# Substitutions in a minibinder against a Lamina-associated polypeptide 2 alpha C-terminal domain-containing protein

The target is a Lamina-associated polypeptide 2 alpha C-terminal domain-containing protein from the newt Pleurodeles waltl, possibly a single domain of it. Its binding site is a largely helical surface, flanked by loops, that mixes nonpolar patches with charged side chains.

Target sequence: MGRLYPLSQGEISVPQVLTLDPFISNLIGKPSSLSEEVNLTDPIDKNVEAAIKRSHAELSLSLRSEIYGVYTSQSLVKDFQSLSSALQDGEDCSDLLSRMEVQAKFLSDVAFDSLRASAIVTAGSVSARRHLHLSGWKVDLSQKNCLLRMSFGGSKVFGDELEEVLRKSFKS

Starting 63-residue minibinder: MRFFGRRKWKKNFTYEEYIEAQREFFKEELEEEKKKGDYVAANGLKFLIKILEEKLKKLKKKK

Predicted complex (target, then binder):
Amino acid sequence: MGRLYPLSQGEISVPQVLTLDPFISNLIGKPSSLSEEVNLTDPIDKNVEAAIKRSHAELSLSLRSEIYGVYTSQSLVKDFQSLSSALQDGEDCSDLLSRMEVQAKFLSDVAFDSLRASAIVTAGSVSARRHLHLSGWKVDLSQKNCLLRMSFGGSKVFGDELEEVLRKSFKS
Amino acid sequence: MRFFGRRKWKKNFTYEEYIEAQREFFKEELEEEKKKGDYVAANGLKFLIKILEEKLKKLKKKK
């Protein structure tokens, strides 16, 4: 994943993983030598943090792909201008058309990679909300996981099938 | 892995064939994310596949 859509060092940094400064860990009274995950003790905070970190990683990849998409689309626009001139002058267009086809296929790949990232980020934001809203429920972890893993796509945080799942899984 | 040219581009793809190829690509990735236990990514990919399946339904209704 990190090798897709590479950016040259020193131009733009879009890292998929960010770390927490040891200074911040020390301010909250925790040893700076421990991992960032240990600094959060509340299970809800940990799960929300994990969902946000997952979304950030996907957004970083999407941003990289979109940067390449911008450059490639600009190049394709210029190639259409060159094609127009070559046709007017009766010149051979075969190499230009071949390059334009490669650019168009690349742009399609970028578009689907961005769509994939958006879908996963959307799932991550729903997951974070599910963790927050289940924090006060007094059900066991297995039942919470069943609700957390439900698909989404309706108009509600837990989807449109929550009542059926509760009826089947929680009422014996 | 996602590298340019990994998608199965056929000569003279129809639009329907292209959407089918993308759906299959994401189905393979969905199985990989399920194997990892990454239910967030799996749910995102399921949603995306559902969008593509809706699109394919509409394309098949149009003769």

The binder meets the site with two helices and their adjoining loops. All structures and outcomes described here are computed, and none has been tested experimentally. Each variant is compared with its parent, the best design up to that point.

## 1. Y18L/A41L

Binder Tyr18, in helix 1, hydrogen-bonds to target Ser108 and rests against Phe112, while Ala41, in helix 2, contacts target Ile120. The pair of substitutions is predicted to weaken binding and is dropped.

Leu41 still meets Ile120, but Leu18 has no stable contact and the binder shifts. Losing the tyrosine's ring and hydroxyl is a plausible cause, although Leu41 may contribute.

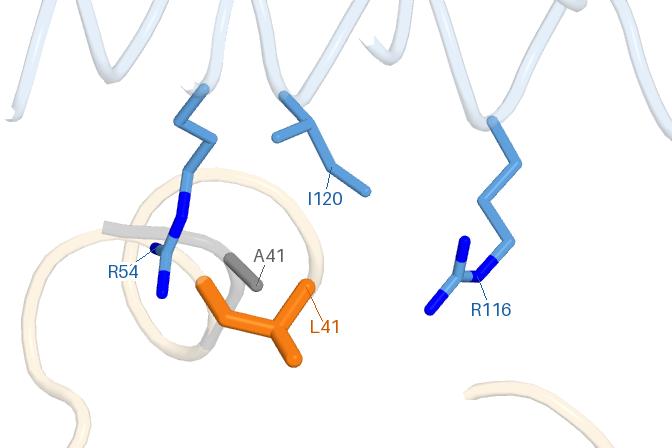
A41L near target Arg54, Arg116 and Ile120, with the old side chain gray, the new one orange and target residues blue. The close-ups each come from a single predicted structure, whose polar contacts are dashed; the discussion ignores those that don't recur across predictions.

## 2. F3L/F4L/Y39F/F47L

In the binder's N-terminal loop, Phe3 has no regular partner and Phe4 grazes target Phe106. In helix 2, Tyr39 hydrogen-bonds to target Ser127 and His131 and contacts Arg149, while Phe47 meets target Phe152. The set is predicted to be harmless but offers no gain, so the parent stays.

Phe39 keeps only Arg149, and Leu47 disengages. New contacts from Leu3 to target Phe106 and from binder Tyr18 to target Asp109 may compensate.

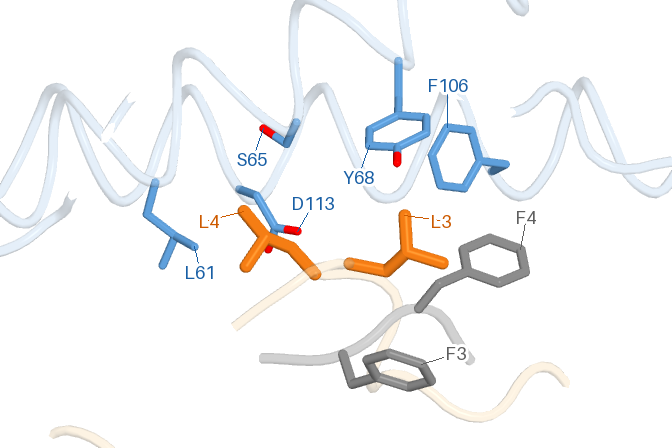
F3L and F4L with target Leu61, Ser65, Tyr68, Phe106 and Asp113.

## 3. F4H/Q22L

Binder Phe4 brushes target Phe106, and Gln22, in helix 1, lies against target Phe112. Predicted binding is essentially unchanged, and the parent is retained.

His4 hydrogen-bonds to target Ser108, and Leu22 keeps Phe112. The binder shifts, gaining helix contacts and losing loop contacts in what appears to be an even trade.

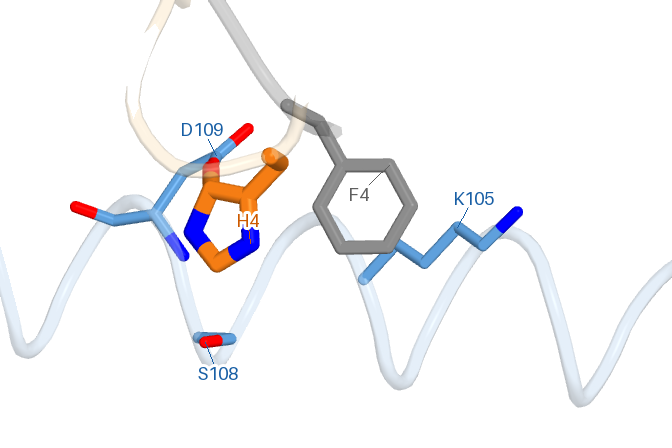
F4H with target Lys105, Ser108 and Asp109.

## 4. V40I/F47Y

In binder helix 2, Val40 touches target Ala123 and Phe47 touches target Phe152. This variant is predicted to bind more tightly and becomes the parent.

Ile40 spans target Ala51, Ala123, Gly124 and Ser127, small residues that probably leave room for its extra carbon. Tyr47 adds target Gly153, and binder Glu33 gains a salt bridge to target Arg116. Either substitution could account for the benefit.

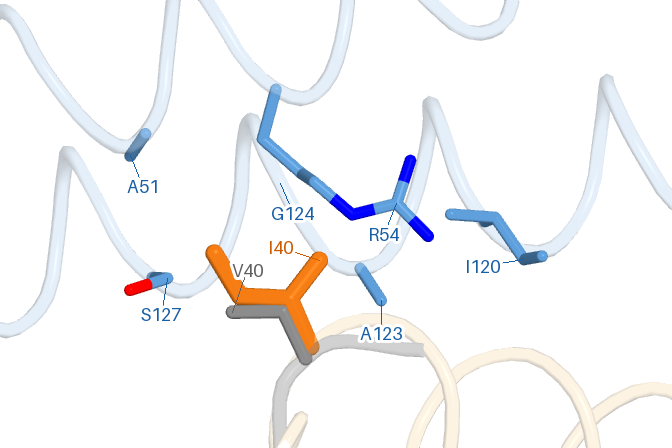
V40I among target Ala51, Ala123, Gly124 and Ser127.

## 5. F4Y/W9M/L45I/K50Y

Binder Phe4 contacts target Phe106, and Trp9, in the same loop, covers target Lys105 and Ser108. In helix 2, Leu45 skims target Arg116 and Lys50 has no lasting contact. The combination is predicted to be neutral and is not kept.

In a shifted pose, Tyr4 reaches target Lys105, Ser108 and Asp109, and Tyr50 hydrogen-bonds to the backbone of target Gly153. Losses may cancel these gains: Met9 holds only Lys105, and binder Arg7 loses its salt bridge to target Asp113.

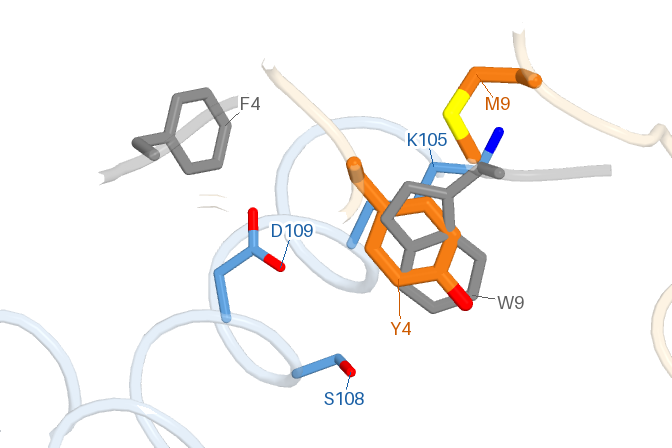
F4Y and W9M beside target Lys105, Ser108 and Asp109.

## 6. F4Y/R7D/I40Q/L48E

Binder Phe4 meets target Phe106, and Arg7 pairs with target Asp113. Ile40 occupies the patch around target Ala123, and Leu48, also in helix 2, sits on target Leu115 and Arg116. These substitutions are predicted to be very harmful and are discarded.

The binder cannot be placed reliably, so its new contacts are unknown. Charge repulsion at Asp7 and the replacement of two nonpolar contact residues with polar ones are possible causes.

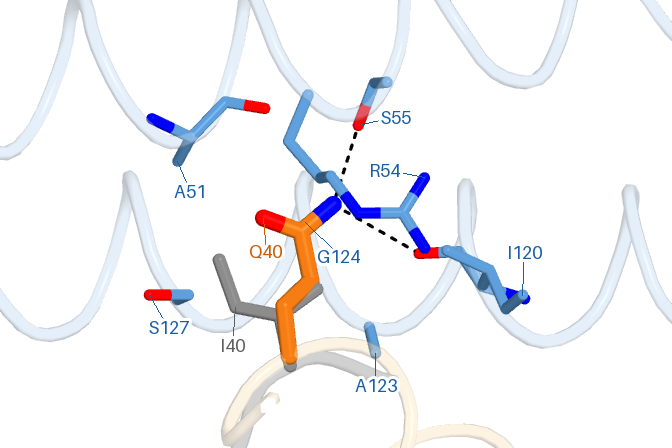
I40Q with target Ala51, Arg54, Ala123 and Ser127.

## 7. F3L/L45Y

Binder Phe3 and Leu45 make only glancing contact with target Leu4 and Arg116, respectively. The variant is predicted to bind more weakly, and the parent stands.

Tyr45 lies across target Arg116 and Ile120, while binder Glu29 and Glu33 lose their salt bridges to that arginine. The bulky ring may keep it from its acidic partners.

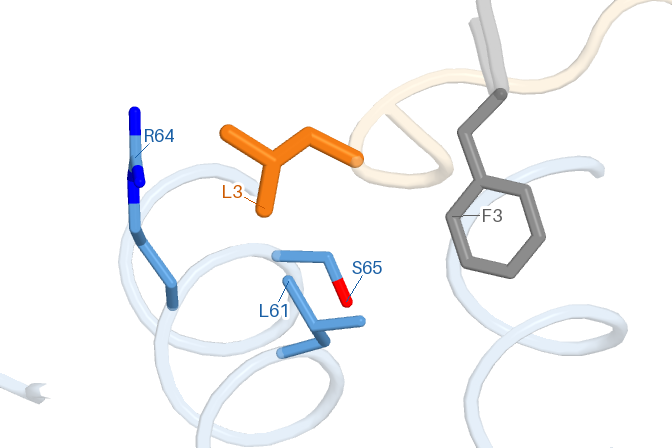
F3L near target Leu61, Arg64 and Ser65.

## 8. F13M/I19V/Q22N/E29D

Binder loop residue Phe13 has no consistent target contact. In helix 1, Ile19 grazes target Phe112, Gln22 rests on it, and Glu29 forms a salt bridge with target Arg116. Together the substitutions are predicted to be helpful, and all are carried forward.

The shorter Val19, Asn22 and Asp29 keep their partners. Binder Tyr18 gains hydrogen bonds to target Asp109, and binder Leu52 reaches Phe112. Smaller side chains may let the helices settle closer, but no single substitution can be credited.

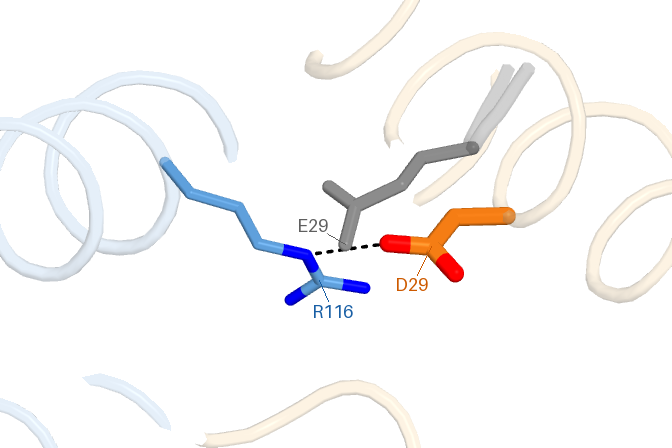
E29D beside target Arg116.

## 9. N22E/L45E

Binder Asn22 contacts target Phe112, and Leu45 now leans on target Arg116. The changes are predicted to weaken binding and are left behind.

Glu45 forms a salt bridge with Arg116, but Glu22, still on Phe112, sits close to target Asp109. Repulsion between these acids probably outweighs the added attraction.

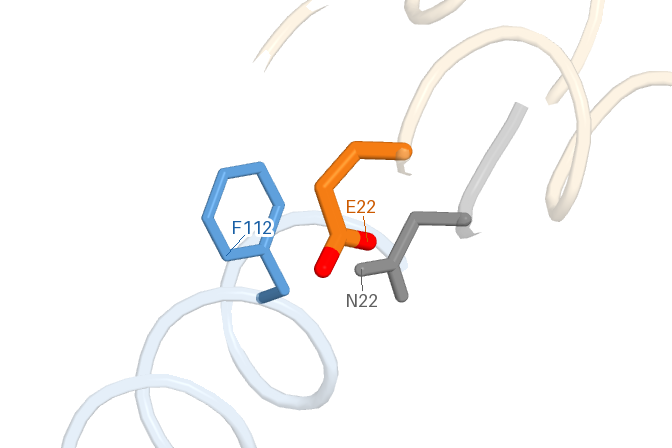
N22E beside target Phe112.

## 10. F3L/I40Y/N43Y/Y47H

Binder Phe3 touches target Arg116, and Ile40 covers its patch, now including target Arg54. Binder Asn43 hydrogen-bonds to the backbone of target Met150 and, like Tyr47, contacts target Phe152. The set is predicted to be harmful and is not adopted.

Tyr40 leaves target Ala51, Arg54 and Gly124 and extends toward Arg130 and Leu148. Tyr43 lacks the Met150 bond, and His47 loses its hold on the target. The new contacts apparently fail to replace the old.

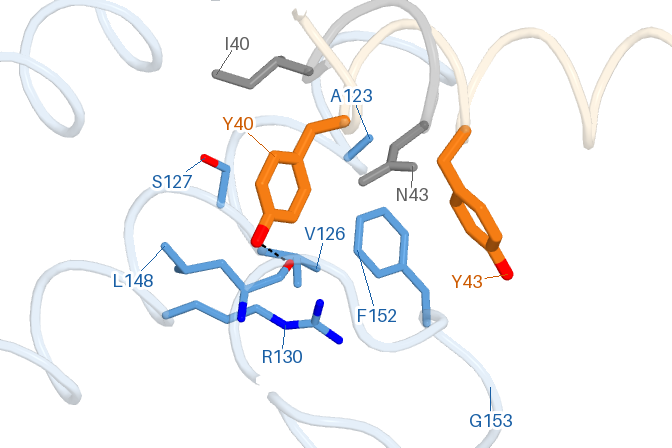
I40Y and N43Y with target Ala123, Ser127, Arg130, Leu148 and Phe152.

## 11. D38N/I40L

Binder Asp38, in the loop between the helices, forms a salt bridge with target Arg54, which Ile40 also touches. This variant is predicted to bind much more weakly and is rejected.

Neutral Asn38 hardly reaches Arg54, and Leu40 keeps the small residues of the patch but loses the arginine. This suggests that holding Arg54 matters, though the effects of charge and side-chain branching cannot be separated.

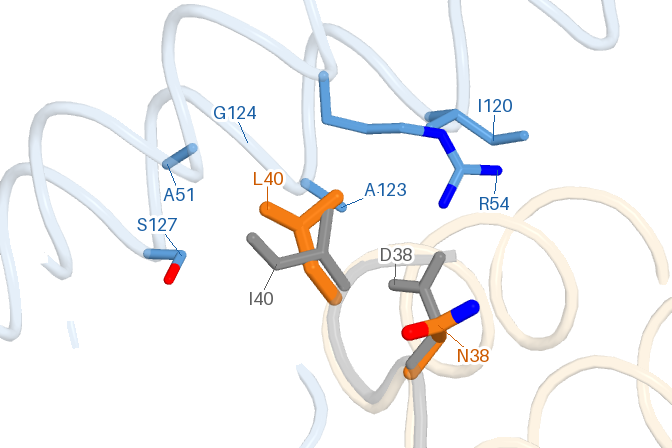
D38N and I40L with target Ala51, Arg54, Ala123 and Ser127.

## 12. K11W/A41W

Binder loop residue Lys11 has no stable target partner, and Ala41 sits against target Ile120. A large drop in binding is predicted, so the parent remains.

Trp11 stays unengaged. Trp41 spreads onto target Ala51, Arg54 and Gly124, while binder Ile40 loses the first two, which suggests crowding. Binder Arg7 also loses its bridge to target Asp113.

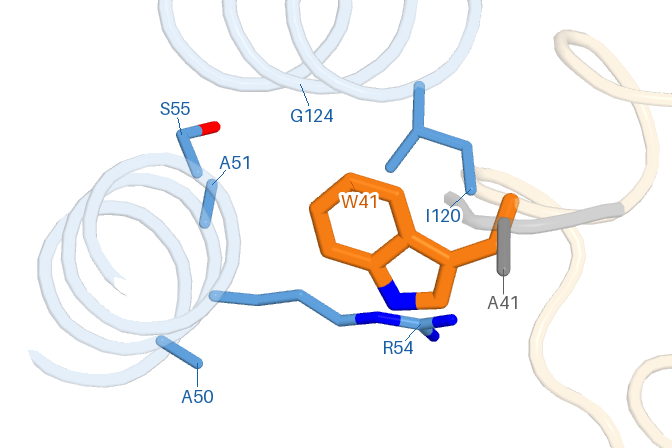
A41W among target Ala51, Arg54, Ile120 and Gly124.

## 13. F26D/K34E

In binder helix 1, Phe26 lies against target Phe112 and Arg116, whereas Lys34 makes no persistent contact. The pair is predicted to strengthen binding and joins the parent.

Asp26 forms a salt bridge with Arg116 alongside binder Asp29, which may suit the arginine better than an aromatic ring does. Glu34 finds no partner, but a longer-range electrostatic contribution remains possible.

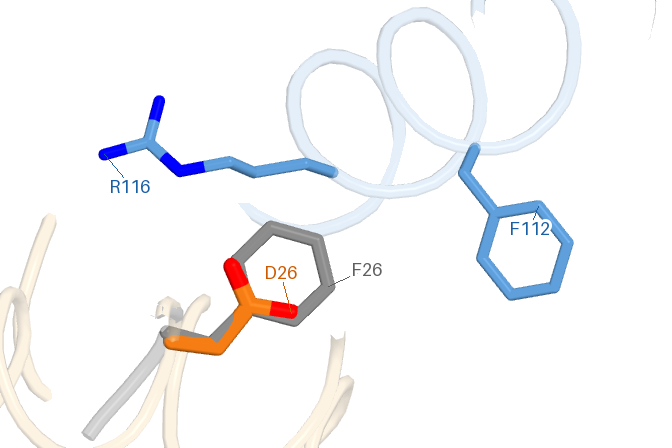
F26D with target Phe112 and Arg116.

## 14. F3L/F4L/Y18S/Y47F

Binder Phe3 brushes target Leu4, and Phe4 contacts target Asp113. Tyr18 engages target Ser108, Asp109 and Phe112, while Tyr47 covers target Ala119, Phe152 and Gly153. The substitutions are predicted to be harmful and are dropped.

Ser18 lacks the Asp109 hydrogen bonds and only skims its other partners. The leucines make little contact, and Phe47 loses Ala119. As in variant 1, removing Tyr18 is a likely cause, though it is not tested alone.

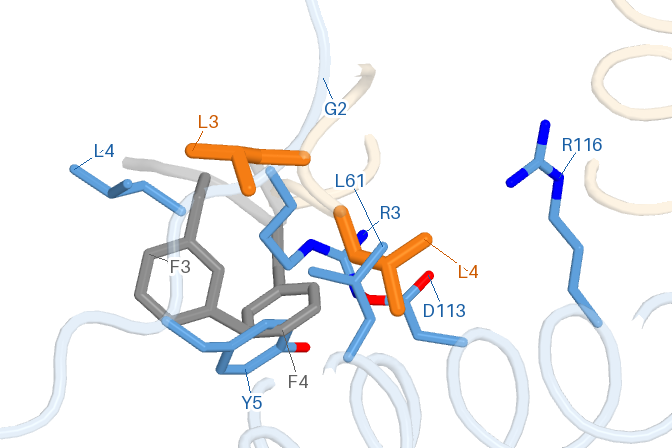
F3L and F4L with target Arg3, Leu4, Tyr5 and Asp113.

## 15. M1S

Met1, at the binder's N terminus, has no settled contact with the target. Serine is predicted to be helpful here and is kept.

Ser1 only grazes target Arg3, so the contacts do not explain the gain.

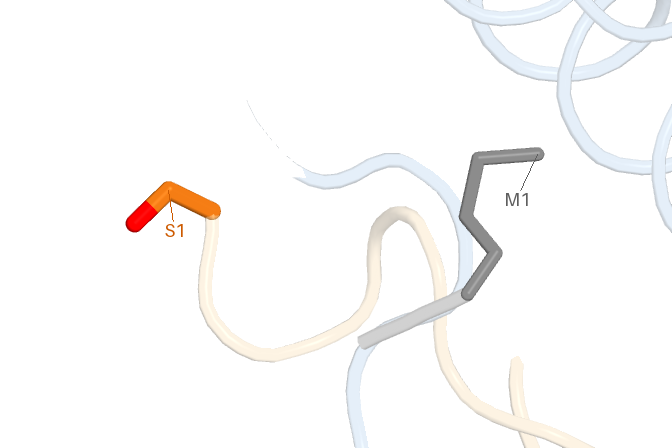
M1S, with no target residue near enough to be drawn.

## 16. Y15G

Binder Tyr15, in helix 1, lightly touches target Phe112. The substitution is predicted to weaken binding and is not retained.

Gly15 has no stable contact, and the binder's N-terminal loop loses interactions with target Tyr5, Lys105 and Asp113. Flexible glycine may loosen the helix and the loop preceding it.

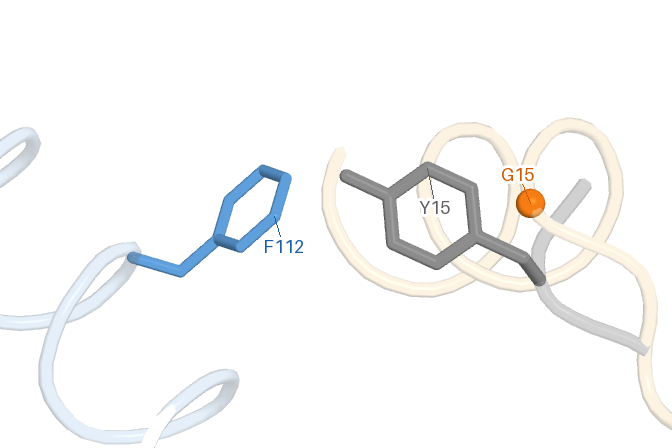
Y15G near target Phe112.

## The final design and what the target favors

The best design is variant 15, which carries M1S/F13M/I19V/Q22N/F26D/E29D/K34E/V40I/F47Y. It is predicted to bind far more tightly than the starting design, and its interface is modelled with confidence.

Final sequence: SRFFGRRKWKKNMTYEEYVEANREFDKEDLEEEEKKGDYIAANGLKYLIKILEEKLKKLKKKK

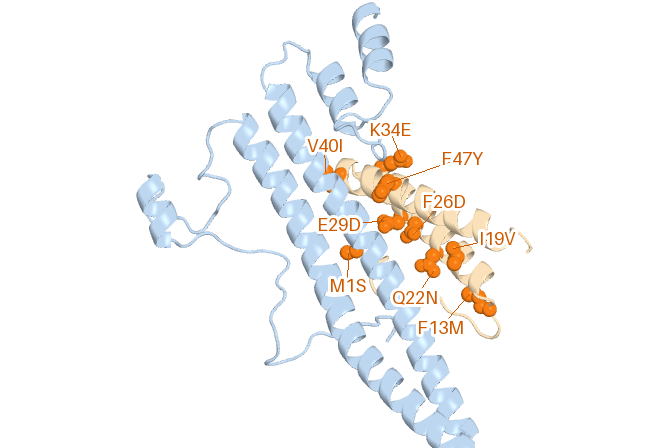
The final complex, with the target pale blue, the binder pale orange and side chains that differ from the start as orange spheres.

The predictions favor acidic binder residues facing the target's arginines: Asp26 and Asp29 at Arg116, and Asp38 at Arg54. They also favor Tyr18, whose ring and hydroxyl suit target Ser108, Asp109 and Phe112. On helix 2, the preferred arrangement is a beta-branched Ile40 over target Ala123 and Gly124, beside a small Ala41. Binder Asn43 hydrogen-bonds to the target backbone, aromatic Tyr47 covers target Phe152 and Gly153, and nonpolar Leu48 meets target Leu115. The N-terminal loop changes partners between models and offers less guidance.

The predictions argue against bulky rings at binder positions 40, 41 and 45, an acid at 22 near target Asp109, a neutral residue at 38, a smaller side chain at 18 and glycine at 15. Except for the last, these preferences are inferred from substitutions made in groups.